Researcher: A phenylalanine stands out from a helix in the middle of this site on the target, a HEPN domain-containing protein from the TACK group.

The target sequence is: MAEEDVTLVTAEEILKYAEEEFEKAIKTRDVMLYRNAADKAFFSMVLAVNSYIYRKMNVTPKSHSERRSLLRKMNREDLRALYSDIMKTLHDEAFYEGVYNPKEAEYAIKQVKKMLEEFKKARATSARRQPHSLRVIDEHTIYTSRESPLPTGRA

The starting minibinder, 66 residues long, is: MKIDKEKVKKAFKDAEGFLKDDEGLFENLNQLSEEQLKIIKELLKEMSQAEAERYIKEAVKEYLEQ

Co-folded model of the target and the binder:
């Protein structure tokens, strides 16, 4: 890991908290926990998008509108559309309006997780800097072995 | 709550305009430093976003009133 992205790591940890709270809210039918979990998941997405945009364009967006506009400018209409869909589902409907729709909220949270995994993967690729000969092999090797400081042979 | 309130005051002392009654902390992400994000993460492990925002706002209010 040449450089750690504190913003992206923070987003991943907050998403983990949101996922745990969401599952508990559904099991216990706790409406307030459900609303709070949805908003934490939304917040994690916004942090991750800020990190992604900063690394690609060296700017820090100041609003939801600016983040969506920059994603479109980056030719990432898919991410802009996801941002809008997730904001509607988790932030506007679940959190602010109290709409209780666990299947839609769970789907939105899963989409946030997929976005964060993509941004994490793009971060690792950029940090390698030499893709044509070593990165393909090293990406798989580094991805699978970064949590293993001692090679065991059995693993 | 295990977060040192003095640490919160120091980290958020310059965020007064965005922590008052307006859109709140979680609506103004462009102004969060790495230290502020780490504190927010620690708070969110223990409480809701609303509770974390209140905790931070109360700490900053104490700083502003000194």
């Amino acid at each position: 890991m040449a450089e750690e992205d504190v913003t992206l790591v923070t987003a991943e940890e907050i998403l983990k908290y949101a996922e745990e709270e969401f599952e508990k809210a559904i099991k216990t039918r706790d409406v307030m926990l459900y609303r709070n979990a949805a908003d934490k998941a939304f917040f994690s997405m916004v942090l991750a998008v800020n990190s992604y945009i900063y690394r690609k364009m060296n700017v820090t967006p100041k609003s939801h509108s600016e983040r969506r506009s920059l994603l479109r400018k980056m030719n990432r209409e898919d991410l802009r559309a996801l941002y809008s869909d997730i904001m509607k589902t988790l932030h506007d409907e679940a959190f602010y309006e109290g709409v209780y729709n666990p299947k839609e909220a769970e789907y939105a949270i899963k989409q946030v997780k997929k976005m964060l995994e993509e941004f994490k993967k793009a971060r690792a690729t950029s940090a390698r800097r030499q893709p044509h000969s070593l990165r393909v092999i090293d990406e798989h090797t580094i991805y699978t072995s970064r949590e293993s400081p001692l090679p065991t042979g059995r693993a | 709550m295990k977060i040192d309130k003095e640490k919160v005051k120091k980290a958020f002392k310059d965020a007064e305009g965005f922590l008052k009654d307006d859109e709140g902390l979680f609506e103004n992400l462009n102004q969060l430093s790495e230290e502020q994000l780490k504190i927010i993460k620690e708070l969110l492990k223990e409480m809701s976003q609303a509770e974390a925002e209140r905790y931070i706002k109360e700490a900053v209010k104490e700083y502003l009133e000194q």

How do they meet?

Modeller: That phenylalanine, target F43, touches binder F26, L29, I40, L44 and Q49. The binder's third helix runs along target V6 to Y17, with a loop making contacts at either end. However plausible they look, all structures and binding effects here are computed, not measured.

Researcher: What does L37T do in the first round?

Modeller: It is predicted to weaken binding, so the start remains the incumbent. Binder L37, in the third helix, rests against target T7 and L47. Threonine is shorter and branches near the backbone, which may suit this spot poorly, but the variant cannot be placed reliably.

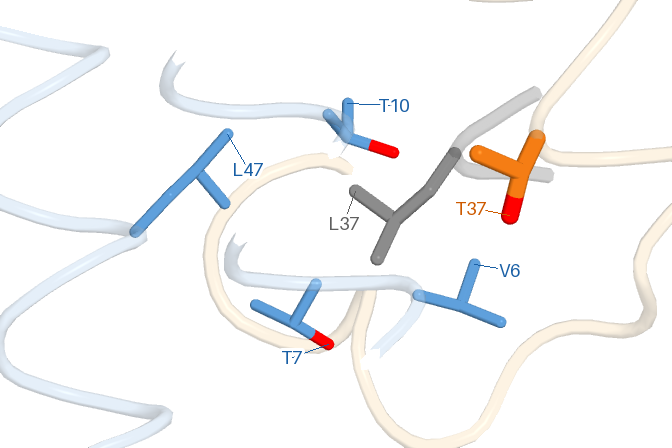
Binder L37T, with the old side chain gray, the new one orange, and target V6, T7, T10 and L47 blue. The close-ups each come from a single predicted structure, whose polar contacts are dashed; only those that persist from model to model count as bonds in the text.

Researcher: And N30G?

Modeller: This replacement is predicted to strengthen binding and is carried forward. In the binder loop, N30 lies against target T60 and K62, whereas glycine only grazes that area. Binder Q31 gains contact with target T60, and binder L37 with target T10. Glycine's backbone freedom may let its neighbours settle closer.

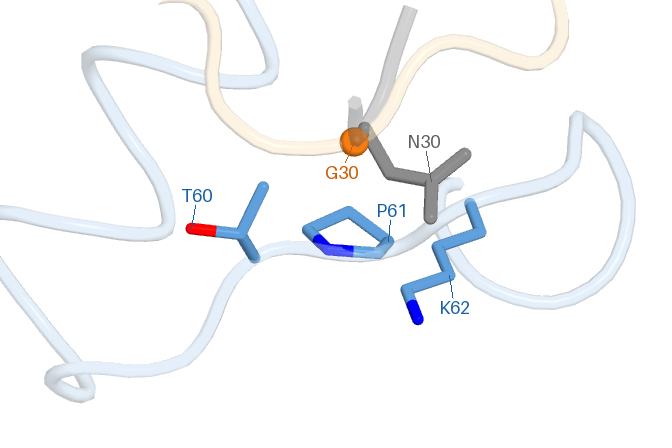
Binder N30G beside target T60, P61 and K62.

Researcher: What about L37F+K45L?

Modeller: The pair is predicted to be strongly deleterious. In the incumbent, L37 meets target V6, T7, T10 and L47, while K45, further along the third helix, meets target Y17. The variant has no dependable placement, and the effects of the bulkier ring and the lost lysine cannot be separated.

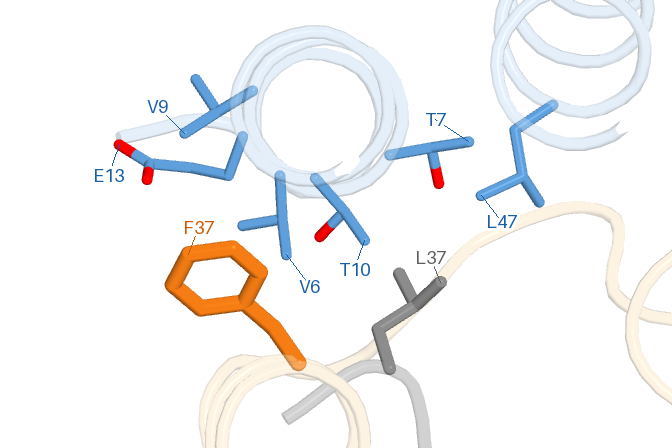
Binder L37F among target V6, T7, V9, T10, E13 and L47.

Researcher: How does S48T fare?

Modeller: It is inferior by the score and is dropped. Both serine and threonine touch target N36 from the loop after the third helix, so the contacts do not explain the cost of the added methyl group.

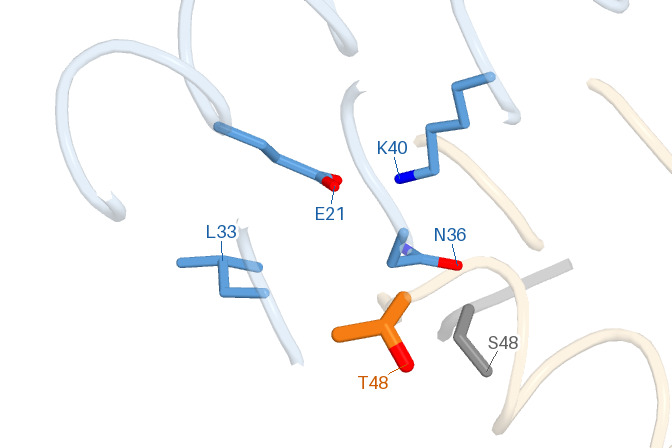
Binder S48T with target E21, L33, N36 and K40.

Researcher: And K41T?

Modeller: That variant is predicted to bind more weakly. From the third helix, binder K41 stretches across target T10, E13 and Y17 and forms a salt bridge with E13. Threonine keeps only a contact with E13, suggesting that lysine's reach, its charge or both are useful.

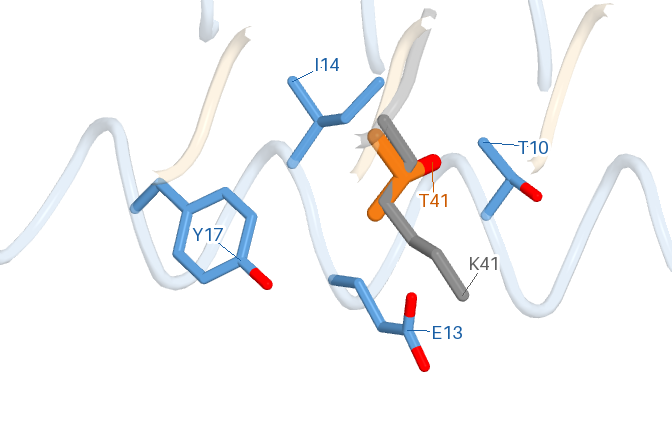
Binder K41T facing target T10, E13, I14 and Y17.

Researcher: What happens with Q31H+Q49D?

Modeller: Together they are predicted to weaken binding greatly. Binder Q31 touches target T60, and binder Q49, in the fourth helix, touches target D39 and F43. An aspartate beside D39 could be repelled, but the new pose is uncertain and neither replacement appears alone.

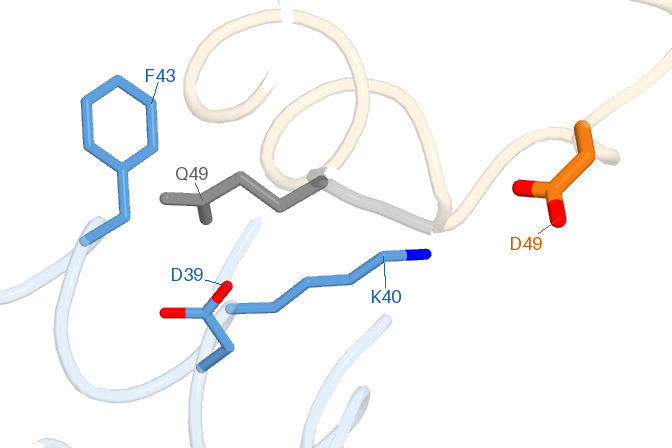
Binder Q49D, laid onto the earlier design's pose, near target D39, K40 and F43.

Researcher: How does L37K compare with the incumbent?

Modeller: It is far inferior by the score. Binder L37 occupies an uncharged patch formed by target V6, T7, T10 and L47. Bringing a charge there may cost hydration, though no trustworthy pose supports that inference.

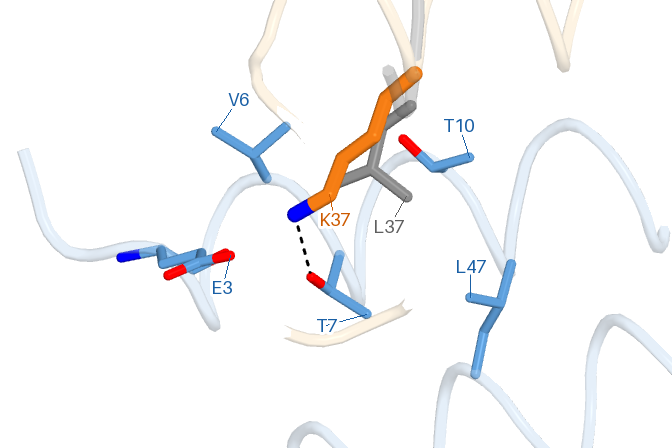
Binder L37K with target E3, V6, T7, T10 and L47.

Researcher: And N28L+S48E?

Modeller: This design is predicted to bind much more weakly. In the incumbent's loops, N28 only brushes target K62, and S48 sits against target N36. One replacement removes a polar amide and the other adds length and charge. With the bound arrangement unresolved, either could be responsible.

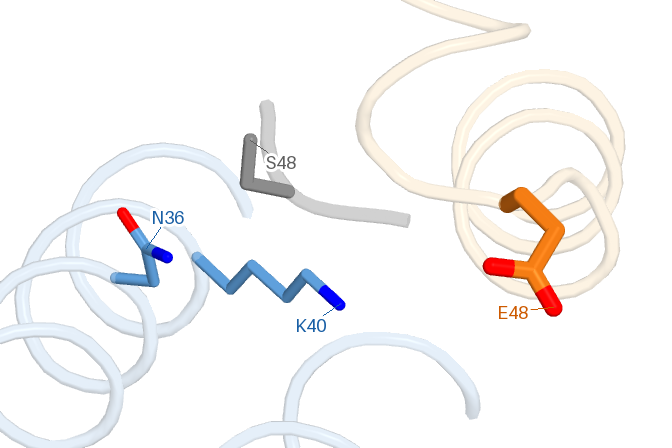
Binder S48E, overlaid on the earlier design's pose, beside target N36 and K40.

Researcher: What does K45A do?

Modeller: It is predicted to be highly deleterious. Binder K45 lies against target Y17, and lysine's long hydrocarbon stem can cover an aromatic ring in a way alanine cannot. Losing that cover is a plausible cause, although the variant's own contacts are uncertain.

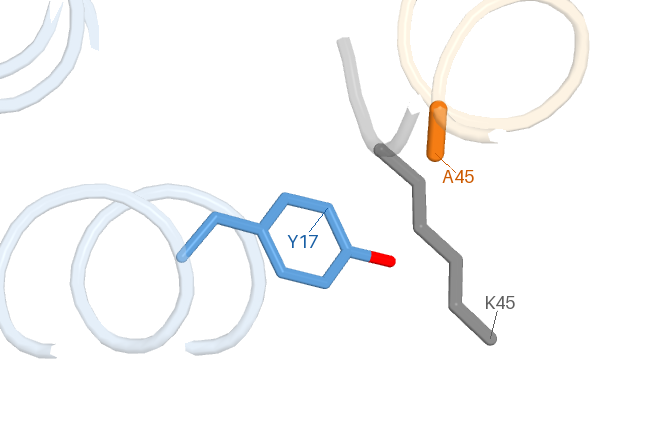
Binder K45A, laid onto the earlier design's pose, opposite target Y17.

Researcher: What comes of L37S+S48H?

Modeller: The combination is predicted to weaken binding and is set aside. Binder S37 trades leucine's packing for a hydrogen bond to target T10, while H48 still touches target N36. The pose shifts: binder Q31 leaves target T60 for Y54 and a hydrogen bond to T7, the backbone of binder L32 also bonds to T7, and binder L29 loses target F43. These mixed changes do not single out a cause.

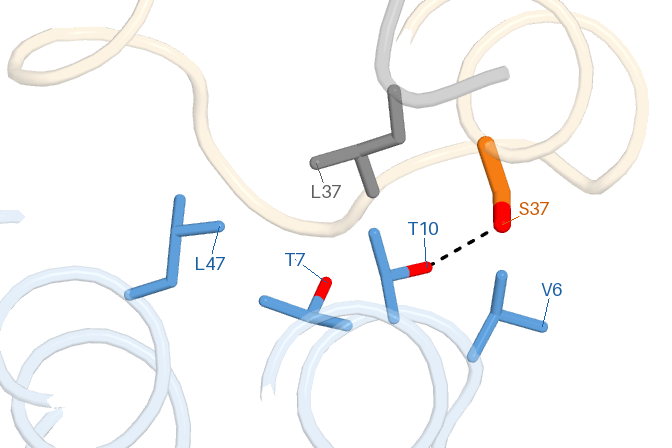
Binder L37S near target V6, T7, T10 and L47.

Researcher: And E27D+L37P?

Modeller: By the score, that pair is far inferior. Binder E27, in the loop, hydrogen-bonds to target H91 and makes a backbone hydrogen bond with target R67. Aspartate shortens its reach, while proline at binder position 37 may distort the third helix. Without a reliable pose, both explanations remain conjecture.

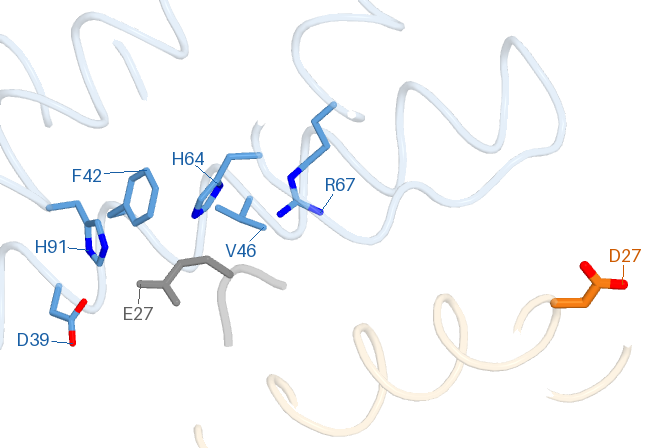
Binder E27D, overlaid on the earlier design's pose, with target D39, F42, V46, H64, R67 and H91.

Researcher: How about K41Y+L44V?

Modeller: These are predicted to weaken binding sharply, and no clear pose emerges. Binder L44 nestles among target I14, K40 and F43, with a backbone hydrogen bond to K40. Valine may underfill that space, and tyrosine cannot reproduce the salt bridge from binder K41 to target E13. Their separate costs are unknown.

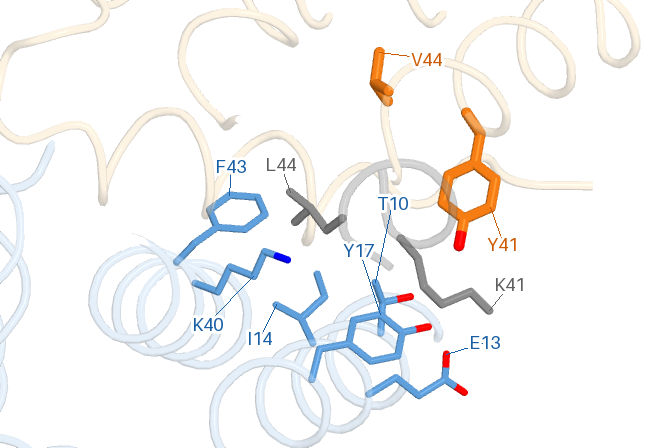
Binder K41Y+L44V, laid onto the earlier design's pose, with target T10, E13, I14, Y17, K40 and F43.

Researcher: What does the round with K9G+L37S give?

Modeller: This variant is predicted to bind more tightly and becomes the incumbent. Binder position 9, in the first helix, has no lasting target contact before or after. Binder S37 again hydrogen-bonds to target T10, binder Q31 and the L32 backbone bond to target T7, and Q31 meets target Y54. Binder E27 loses its bond to target H91, and binder Q31 and K41 lose their packing against target T60 and Y17, respectively.

Much the same new contacts appear with L37S+S48H, so they do not guarantee a gain. H48 may be costly, G9 may help indirectly, or both.

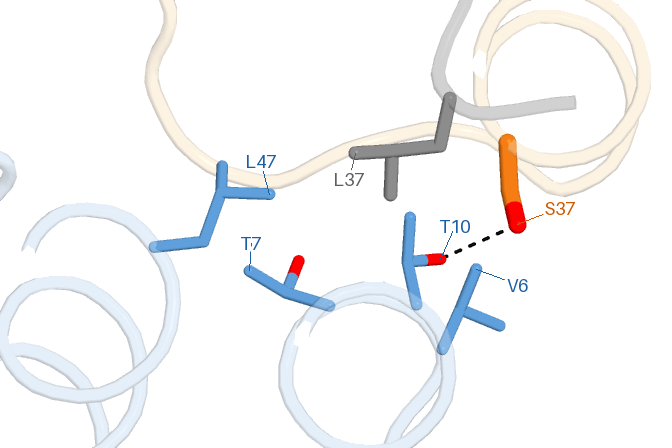
Binder L37S beside target V6, T7, T10 and L47.

Researcher: And F26L+Q31P?

Modeller: The pair is predicted to be beneficial, and both are kept. Binder L26 retains the contact with target F43. Binder P31 stays against target Y54 but gives up glutamine's hydrogen bonds to target T7 and N50.

Nearby, binder E27 gains contact with target F43 and a backbone bond with N50, and binder N28 bonds to the backbone of target K62. In exchange, binder E27 and L32 lose packing against target H64 and L47, respectively, and binder L29 loses its backbone bond with N50. Proline may steady this loop shape, but neither replacement can take the credit alone.

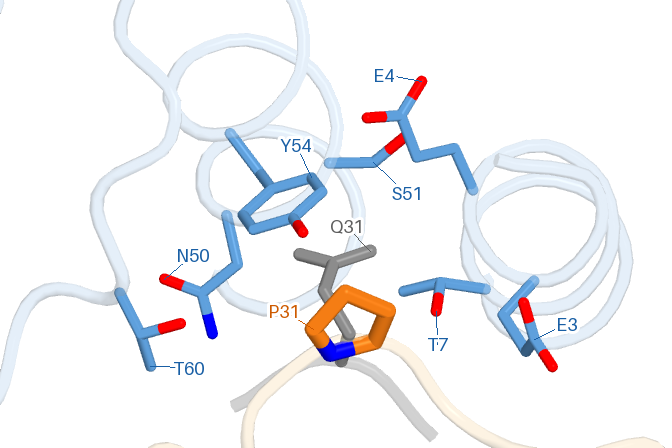
Binder Q31P among target E3, E4, T7, N50, S51, Y54 and T60.

Researcher: What about K45R?

Modeller: It is predicted to be neutral, so the incumbent keeps lysine. Arginine also lies against target Y17, suggesting that either long, positively charged side chain serves here.

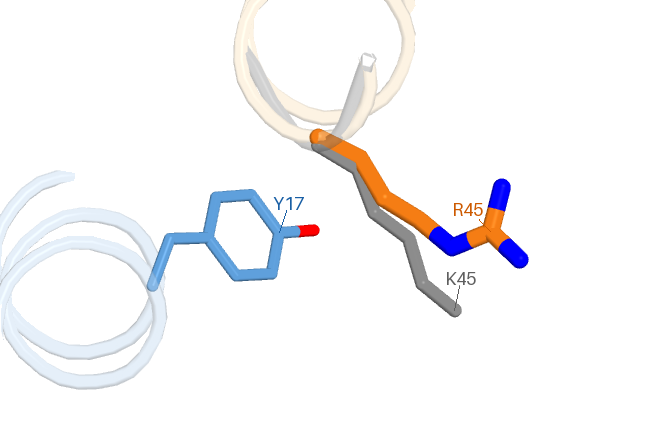
Binder K45R next to target Y17.

Researcher: And E27D by itself?

Modeller: Predicted binding is about unchanged, and glutamate stays. Binder D27 keeps the contact with target V46 and the backbone bonds with N50 and R67, but loses target F43 and the hydrogen bond to H64. The extra reach seems dispensable. This points toward proline as the trouble in E27D+L37P, although that round had a different incumbent.

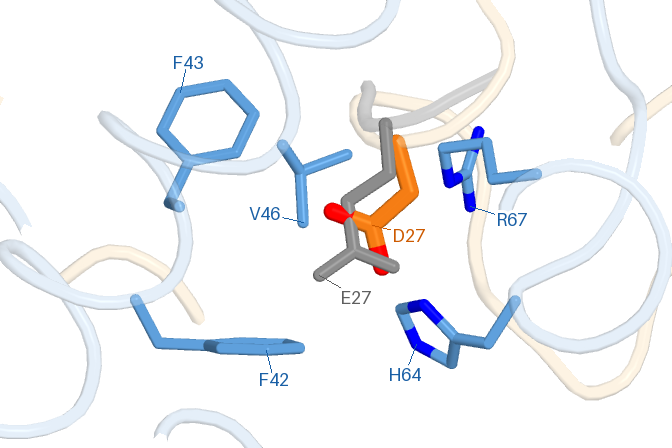
Binder E27D with target F42, F43, V46, H64 and R67.

Researcher: Which design is best overall?

Modeller: The one carrying K9G+F26L+N30G+Q31P+L37S. It is far superior to the start by the score, and its interface is modelled with confidence.

Its sequence is: MKIDKEKVGKAFKDAEGFLKDDEGLLENLGPLSEEQSKIIKELLKEMSQAEAERYIKEAVKEYLEQ

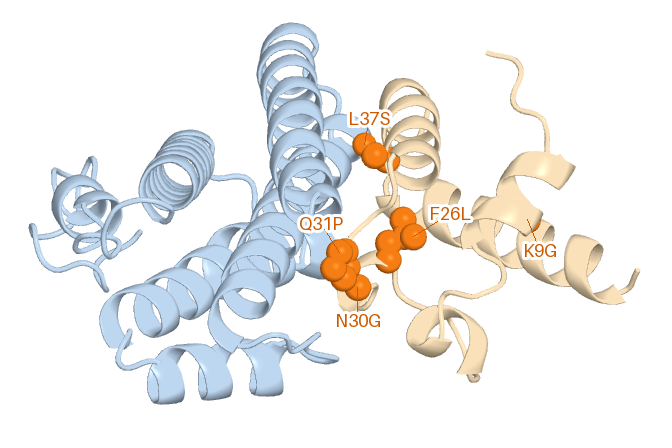
The whole final complex, with the target pale blue, the binder pale orange, and side chains that differ from the start as orange spheres.

Researcher: What does this target want from a binder?

Modeller: The predictions favor a hydrophobic centre, with binder L26 and L44 on target F43 and an uncharged Q49 alongside. On the third helix they favor long, positive side chains: lysine at 41, near target E13, and lysine or arginine at 45, over target Y17.

In the binder loop, they favor glycine at 30 and, together with L26, proline at 31 against target Y54. Either acidic residue serves at 27, where backbone bonds reach target N50 and R67. Serine is preferred at 48, beside target N36, and at 37, bonded to target T10, though the latter gains only in company with K9G.

They argue against threonine at binder positions 37, 41 or 48, lysine at 37 and alanine at 45. Proline or phenylalanine at 37, tyrosine at 41, valine at 44, larger residues at 48 and aspartate at 49 also look risky, on the less direct evidence of paired replacements.